Side-chain changes in a nanobody modelled against a bacterial polymerase beta nucleotidyltransferase domain-containing protein

Target sequence: MNSVQNEPLLILEKLKKLNLYKVILFGSFAYGQPDKDSDVDLIVITDDTYFPKNYQEKSDLYLKVSDKLTDMAGKIPIDLIVYTKSMYEQFVQAGSLFSREISENGVVLYEKDHEGMAGQSQ

Starting nanobody (VHH) sequence: QVQLVESGGGLVQAGGSLRLSCAASGFISSIIRMAWYRQAPGKEREWVAAIDVVSGSIRYADSVKGRFTISRDNAKNTVYLQMNSLKPEDTAVYYCNVLFLGRGLSQEQYWGQGTQVTVSA

The two are predicted to dock like this:
């Protein structure tokens, strides 16, 4: 049973206006025992098919997501990783220990075309 | 190791003005956003203003819009907050926040120690 605490769902609500492919919760909020100092660890995947080519494009990609969370970041510690769909596919194909941890244990809070699967709290 | 040096806080009467500054120094690989937050006694820290370093895009919290102006000096990695028409409700510790992007598009952020702004009636 995957019972998701309030903080990740509050963050997801701030992101709903973005064109997202997938949002994955990992770390202690997903499969550990979070305490009051724990970061909410998220991978946010945009529905874009490019690879950022330079620091400006990397900055723009990251800030597109992070800017929706500016107020919340003052209240809740958030550890945010941002990928395009293309970057995420490469991340999965690389098969690193981290990518396998995400694939096996990560909690999908949002997925395009599969809406409603993310940790239901209703 | 990033160091943030805030200055400009103090006591001011309602309707007055203050200008805060925050200089970032140390290992500054690539700052992508500089921001101001504030925390009043007994309240949660709240966002006040932000400036995106690369694009120059600026955003304000509704409570300060039209009264506060954020700006930066790119050459010095310094962000400013010009606070006009101050109200007692603006009384808070004001924190500088600097965001920069790590190699894996993960965030790293740093907070200053804060500067007290007190607005008397």
């Amino acid at each position: 049973m995957n019972s998701v605490q309030n903080e990740p769902l509050l963050i997801l609500e701030k992101l709903k206006k973005l064109n997202l492919y997938k949002v994955i919760l990992f770390g202690s909020f997903a499969y550990g025992q979070p305490d009051k100092d724990s970061d909410v660890d998220l991978i946010v995947i945009t529905d874009d098919t490019y690879f950022p080519k330079n620091y400006q494009e990397k900055s723009d990609l990251y800030l597109k997501v992070s800017d929706k969370l500016t107020d919340m970041a003052g209240k809740i510690p958030i550890d945010l990783i941002v990928y395009t769909k293309s970057m995420y596919e490469q991340f999965v194909q690389a098969g690193s220990l981290f990518s396998r941890e995400i694939s096996e244990n990560g909690v999908v809070l949002y997925e395009k075309d599969h809406e409603g699967m993310a940790g239901q709290s209703q | 190791q990033v160091q943030l040096v805030e200055s400009g806080g103090g006591l001011v009467q309602a309707g007055g003005s203050l200008r805060l500054s925050c200089a970032a120094s140390g290992f500054i690989s690539s700052i992508i956003r500089m921001a101001w937050y504030r925390q009043a006694p007994g309240k949660e820290r709240e966002w006040v203003a932000a400036i995106d370093v690369v694009s120059g895009s600026i955003r304000y919290a509704d409570s300060v819009k039209g009264r506060f102006t954020i700006s930066r000096d790119n050459a010095k990695n310094t962000v400013y907050l010009q606070m006009n028409s101050l109200k007692p409700e603006d009384t808070a510790v004001y924190y500088c926040n600097v965001l920069f992007l790590g190699r894996g598009l993960s965030q790293e952020q740093y907070w200053g120690q804060g500067t007290q702004v007190t607005v008397s009636a």

The site comprised helical target residues from Tyr55 to Lys75 and the strand residues Asp79, Leu80, Ile81 and Tyr83. The nanobody engaged it with all three CDR loops and part of its framework. All structures and binding outcomes here were computed, and none was measured. Residues are numbered sequentially along each chain, without an antibody numbering scheme. Each design was built on and compared with the baseline, meaning the best design up to that point.

Design 1. Arg33Phe was predicted to be a strongly affinity-reducing change. In CDR1, Arg33 had rested against target Leu63, hydrogen-bonded to Ser66 and formed a salt bridge with Asp67. The variant could not be placed reliably on the target. Phenylalanine could offer the nonpolar contact but neither polar interaction, which probably explained the loss.

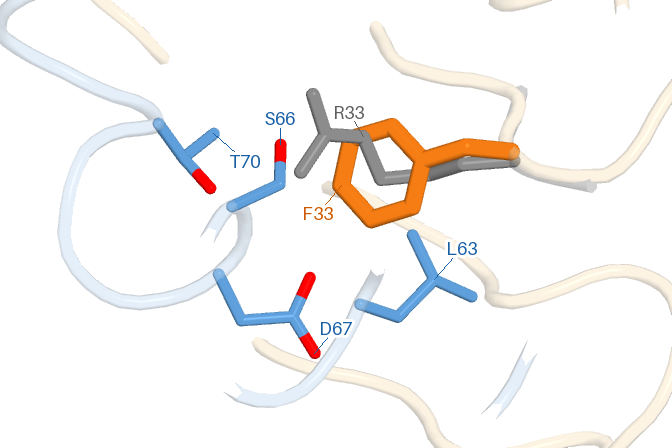
Arg33Phe overlaid near target Leu63, Ser66, Asp67 and Thr70, with the old side chain gray, the new one orange and target residues blue. In every panel, a dashed line is a polar contact in that particular model; the text goes by what most predictions agree on, which may be fewer bonds.

Design 2. Relative to the baseline, Leu101Tyr + Ser106Trp made the modelled interaction much weaker. In CDR3, Leu101 had nestled against target Tyr55, Lys58 and Tyr62, while Ser106 had grazed Tyr62, Leu80 and Ile81. No dependable binding geometry emerged. Two bulky rings may have crowded the loop, although their effects could not be separated.

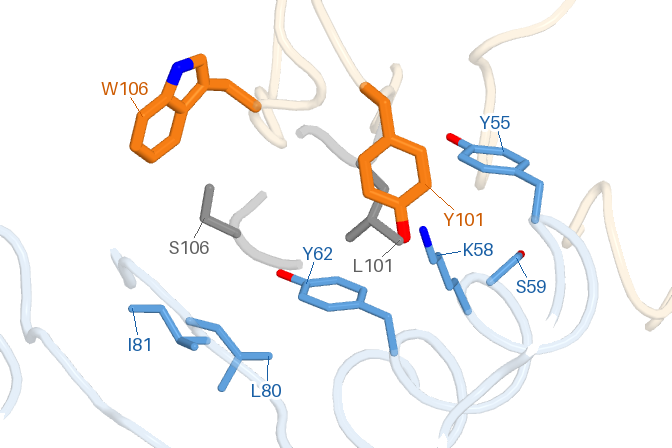
Leu101Tyr + Ser106Trp overlaid near target Tyr55, Lys58, Tyr62, Leu80 and Ile81.

Design 3. Arg59Asn was computed to be a loss for binding. Arg59, in CDR2, had supplied a second salt bridge to target Asp67, and without it the nanobody's placement became uncertain. Asparagine is shorter and neutral, so it presumably could not replace that pairing.

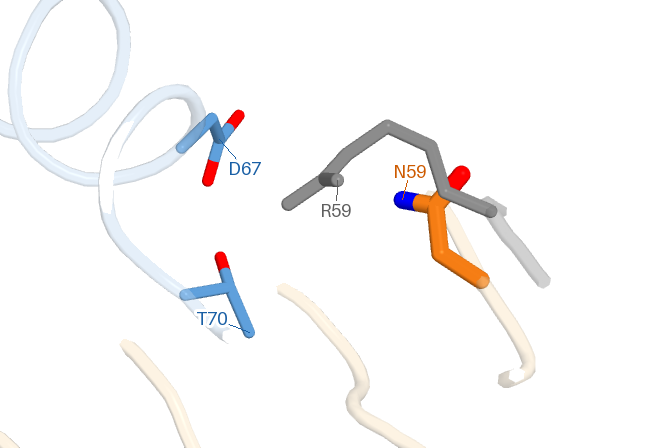
Arg59Asn with target Asp67 and Thr70.

Design 4. Against the baseline, Asp52Thr + Leu105Lys was predicted to leave the nanobody a better binder. In CDR2, Thr52 kept the contact with target Leu63 while removing a negative charge that had sat close to Asp67. In CDR3, Leu105 had lain against target Lys58 and Met87, whereas Lys105 met Phe98. Either relief of charge repulsion or the relocated CDR3 contact could have helped. Both changes were carried forward.

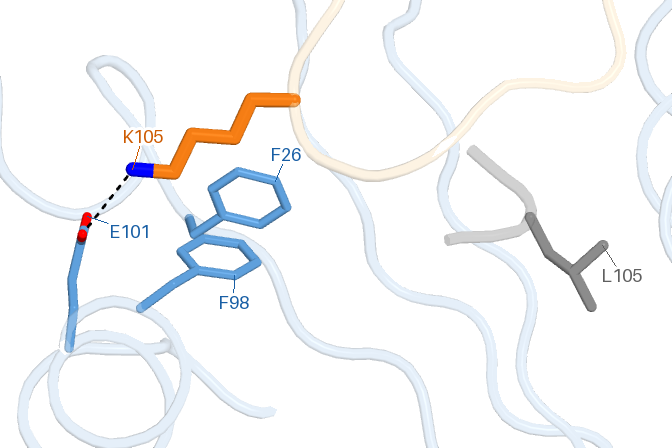
Leu105Lys overlaid near target Phe26, Phe98 and Glu101.

Design 5. According to the model, Ile31Lys + Ser106Ile likely diminished binding by a large margin. Ile31, in CDR1, had only brushed target Tyr55, and Ser106 had only brushed Asp79, yet the variant found no well-defined position. These light contacts did not explain so large an effect, and neither change could be singled out.

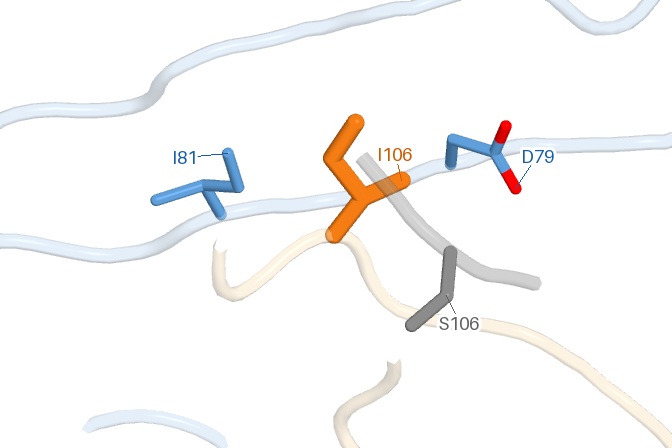
Ser106Ile with target Asp79 and Ile81.

Design 6. The reversion Lys105Leu was a strongly affinity-reducing change in the modelled complex. Leu105 gave up target Phe98 for contacts with Tyr83 and Met87 and a backbone hydrogen bond to Tyr62, while framework Tyr37 lost its packing against target Thr70. Because Thr52 was retained, this design showed that Lys105 mattered to the earlier gain. Lysine may have favored a better placement of the loop.

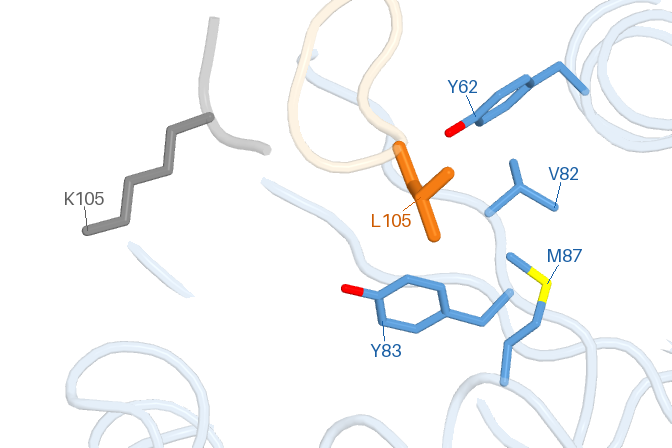
Lys105Leu overlaid near target Tyr62, Val82, Tyr83 and Met87.

Design 7. Arg59Lys + Gly104Leu made the predicted interaction much weaker than the baseline's. Lys59 preserved the salt bridge to target Asp67 but lost arginine's packing against that residue and its hydrogen bond to Thr70. In CDR3, Gly104 had skimmed target Ile81, and Leu104 made no consistent contact. Charge alone may have been insufficient at position 59, but the loss of a flexible glycine could also have contributed.

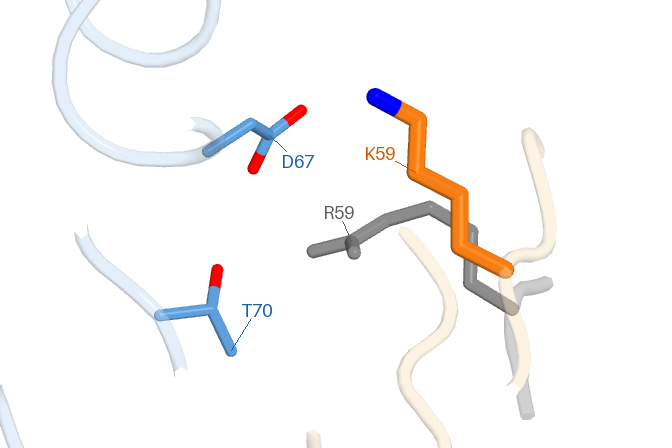
Arg59Lys with target Asp67 and Thr70.

Design 8. Glu108Thr emerged from the calculation as a gain for binding. This CDR3 position stayed peripheral: glutamate had lightly touched target Tyr62 and Asp79, and threonine added equally faint contacts with Ile78 and Leu80. The benefit plausibly came from removing a negative charge near Asp79. Thr108 joined the baseline.

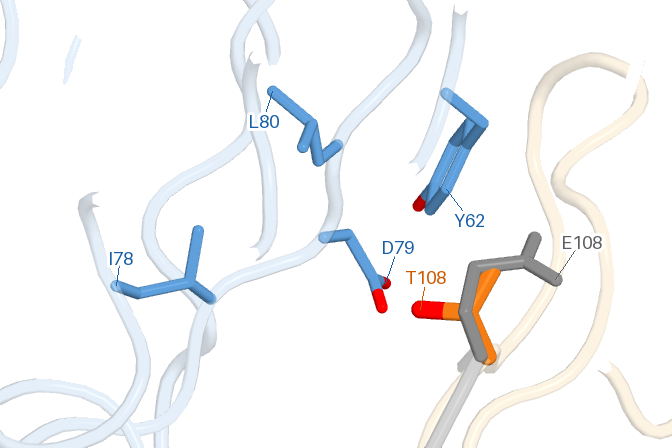
Glu108Thr with target Tyr62, Ile78, Asp79 and Leu80.

Design 9. Ser106Arg was predicted to leave the nanobody a far poorer binder. Where serine had just reached target Asp79, arginine formed salt bridges with Asp41 and Asp79 and lay against Phe26 and Ile81. However, binder Leu101 lost its packing against target Tyr55, and binder Lys105 lost a salt bridge to target Glu101. Accommodating the long side chain apparently displaced CDR3 at a cost that the new interactions did not repay.

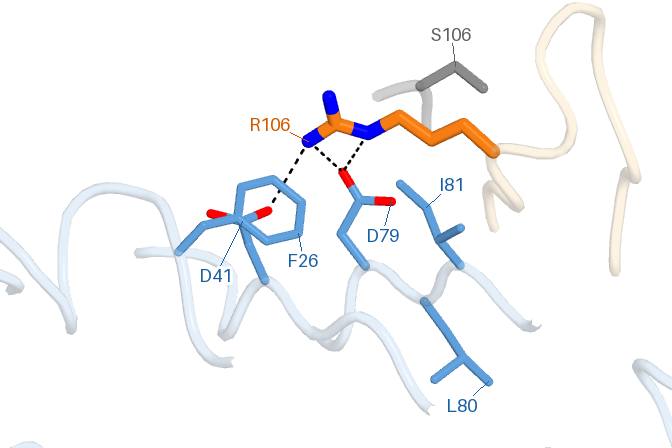
Ser106Arg overlaid near target Phe26, Asp41, Asp79 and Ile81.

Design 10. By the model's account, Ile31Pro likely diminished binding. Both residues made only glancing contact with target Tyr55, and the neighboring binder Ile32 gained contact with Ser59. The contacts therefore did not account for the decline, although proline may have constrained the CDR1 backbone unfavorably.

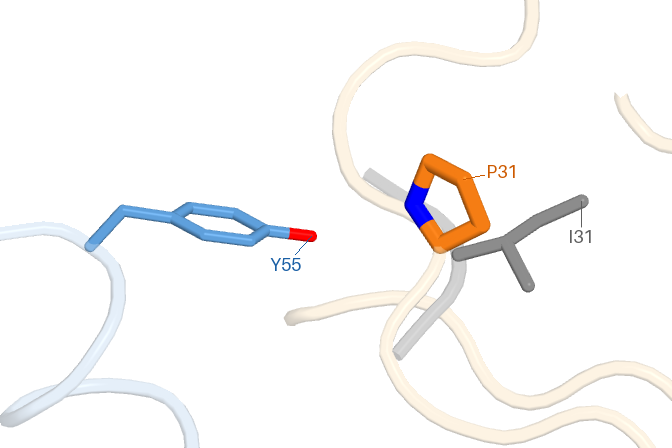
Ile31Pro with target Tyr55.

Design 11. Ser55Val + Arg59Tyr was computed to reduce affinity sharply. In CDR2, binder Ser55 had been marginally in contact with target Gln56, while Arg59 had engaged both Asp67 and Thr70. No convincing complex was obtained. Tyrosine cannot form the salt bridge, consistent with design 3, but a contribution from Val55 could not be excluded.

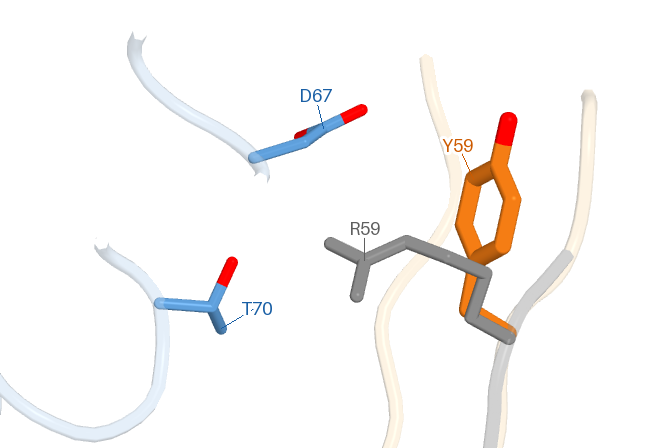
Arg59Tyr overlaid near target Asp67 and Thr70.

Design 12. Relative to the baseline, Gln107Ala made the modelled interaction stronger. By this stage Gln107, in CDR3, had no persistent target contact, whereas alanine sat against target Tyr62 and hydrogen-bonded to it through the backbone. Binder Arg45 gained hydrogen bonds to target Gly74 and Lys75, and Arg59 gained one to the Asp67 backbone. Binder Ile32, Thr52 and Val54 lost packing against target Tyr62, Leu63 and Tyr55, respectively. The smaller side chain probably let the loop settle closer and the nanobody shift slightly. Ala107 was carried forward.

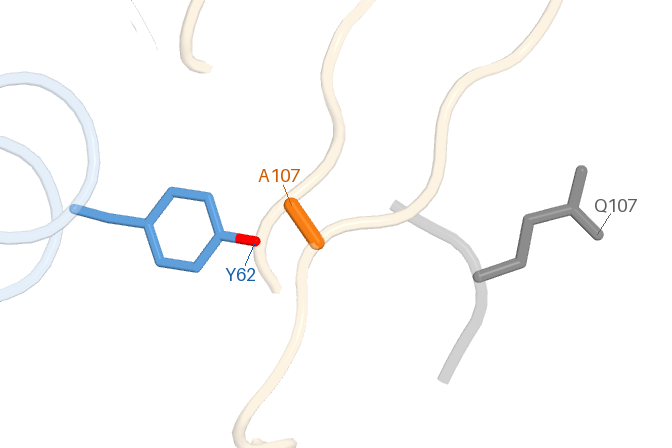
Gln107Ala overlaid near target Tyr62.

Design 13. Ser29Ile amounted to a large predicted loss for binding. Ser29, in CDR1, had scarcely contacted target Tyr55, but the variant's placement could not be resolved. The contacts offered no explanation, and an effect of the branched side chain on loop shape remained conjecture.

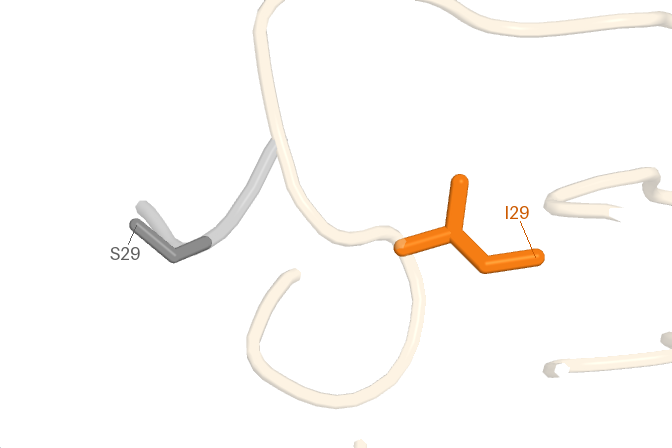
Overlay of Ser29Ile, with no target residue close enough to be drawn.

Design 14. Against the baseline, Leu101Ile was expected to leave the nanobody a poorer binder. Isoleucine kept the contacts with target Lys58 and Tyr62 but lost the backbone hydrogen bond to Tyr55. Binder Ile31 gained a backbone hydrogen bond to that tyrosine, and Thr52 and Val54 recovered their packing. Meanwhile, the links from binder Tyr37 to target Thr70, Arg59 to the Asp67 backbone and Lys105 to Ile81 were lost. Moving the branch nearer the backbone seemed enough to disturb the fit.

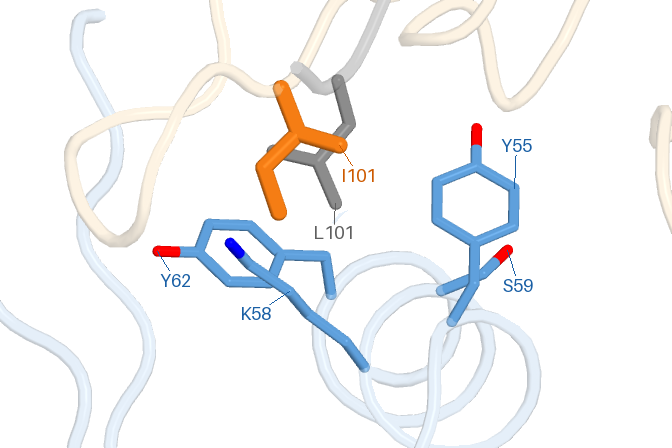
Leu101Ile with target Tyr55, Lys58, Ser59 and Tyr62.

Design 15. The model indicated that Arg33Thr + Ser106Ile likely diminished binding greatly. Arg33 had still engaged target Leu63, Ser66 and Asp67, and Ser106 by then hydrogen-bonded to Asp79 and the Leu80 backbone. The variant had no reliable docking arrangement. Threonine lacks arginine's reach and charge, and isoleucine lacks serine's hydroxyl, so either could have been responsible.

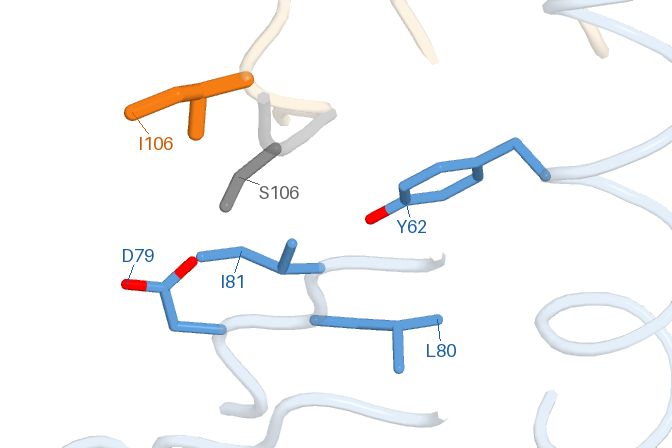
Ser106Ile overlaid near target Tyr62, Asp79, Leu80 and Ile81.

Design 16. In the predicted complex, Leu101Ile + Gly104Leu was affinity-reducing. Ile101 again lost the hydrogen bond to target Tyr55, and Leu104 exchanged glycine's backbone hydrogen bond to Lys58 for a faint contact with Ile81. Binder Glu44 gained a salt bridge to target Lys75, and Thr52 and Val54 regained packing, but Tyr37 lost its packing against Thr70 and Arg45 lost both hydrogen bonds. The outcome resembled that of Leu101Ile alone, so Leu104 brought no rescue and no clear further penalty.

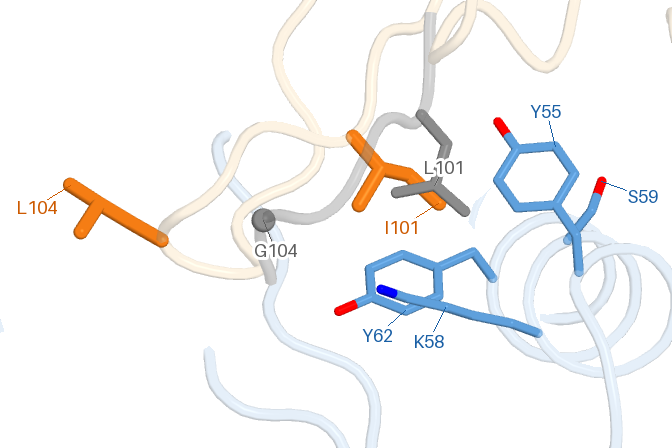
Leu101Ile + Gly104Leu with target Tyr55, Lys58, Ser59 and Tyr62.

The best overall was design 12, which carried Asp52Thr + Leu105Lys + Gln107Ala + Glu108Thr. Its interface was modelled with confidence, and it was predicted to bind far better than the starting nanobody.

Final sequence: QVQLVESGGGLVQAGGSLRLSCAASGFISSIIRMAWYRQAPGKEREWVAAITVVSGSIRYADSVKGRFTISRDNAKNTVYLQMNSLKPEDTAVYYCNVLFLGRGKSATQYWGQGTQVTVSA

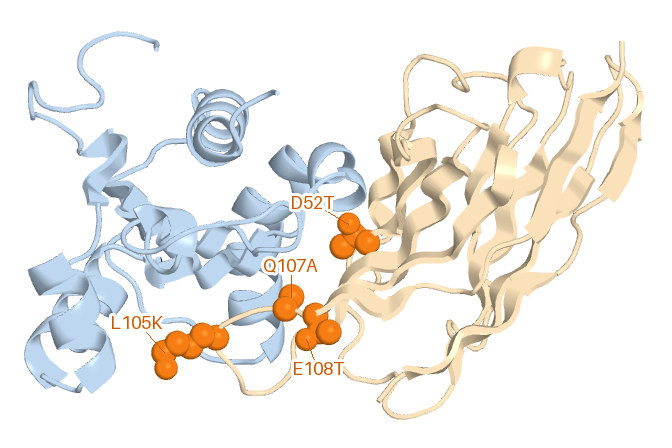
The final complex, with the target pale blue, the nanobody pale orange and side chains differing from the start as orange spheres.

On the target's helical surface, the predictions favored arginine at binder positions 33 and 59, both paired with Asp67 and hydrogen-bonded to Ser66 and Thr70, respectively. Binder Ile32 covered target Tyr55, Ser59 and Leu63, while framework Tyr37, Glu44, Arg45, Trp47 and Trp111 held the stretch from Thr70 to Lys75, although none of these was varied. In CDR3, the preferred residues were leucine at 101 against target Lys58 and Tyr62, lysine at 105, a small polar serine at 106 beside Asp79 and Leu80, and alanine at 107 against Tyr62. Neutral threonine was favored over an acid at 108 and accompanied a gain at 52, both positions near target aspartates.

The predictions argued against replacing either arginine, enlarging residue 106 even to gain salt bridges, or introducing isoleucine at 29 or 101 or proline at 31. Nothing supported replacing Gly104. Overall, they favored a binder that complemented the target's acidic residues and kept CDR3 compact enough for its backbone to hydrogen-bond to Tyr55, Lys58 and Tyr62.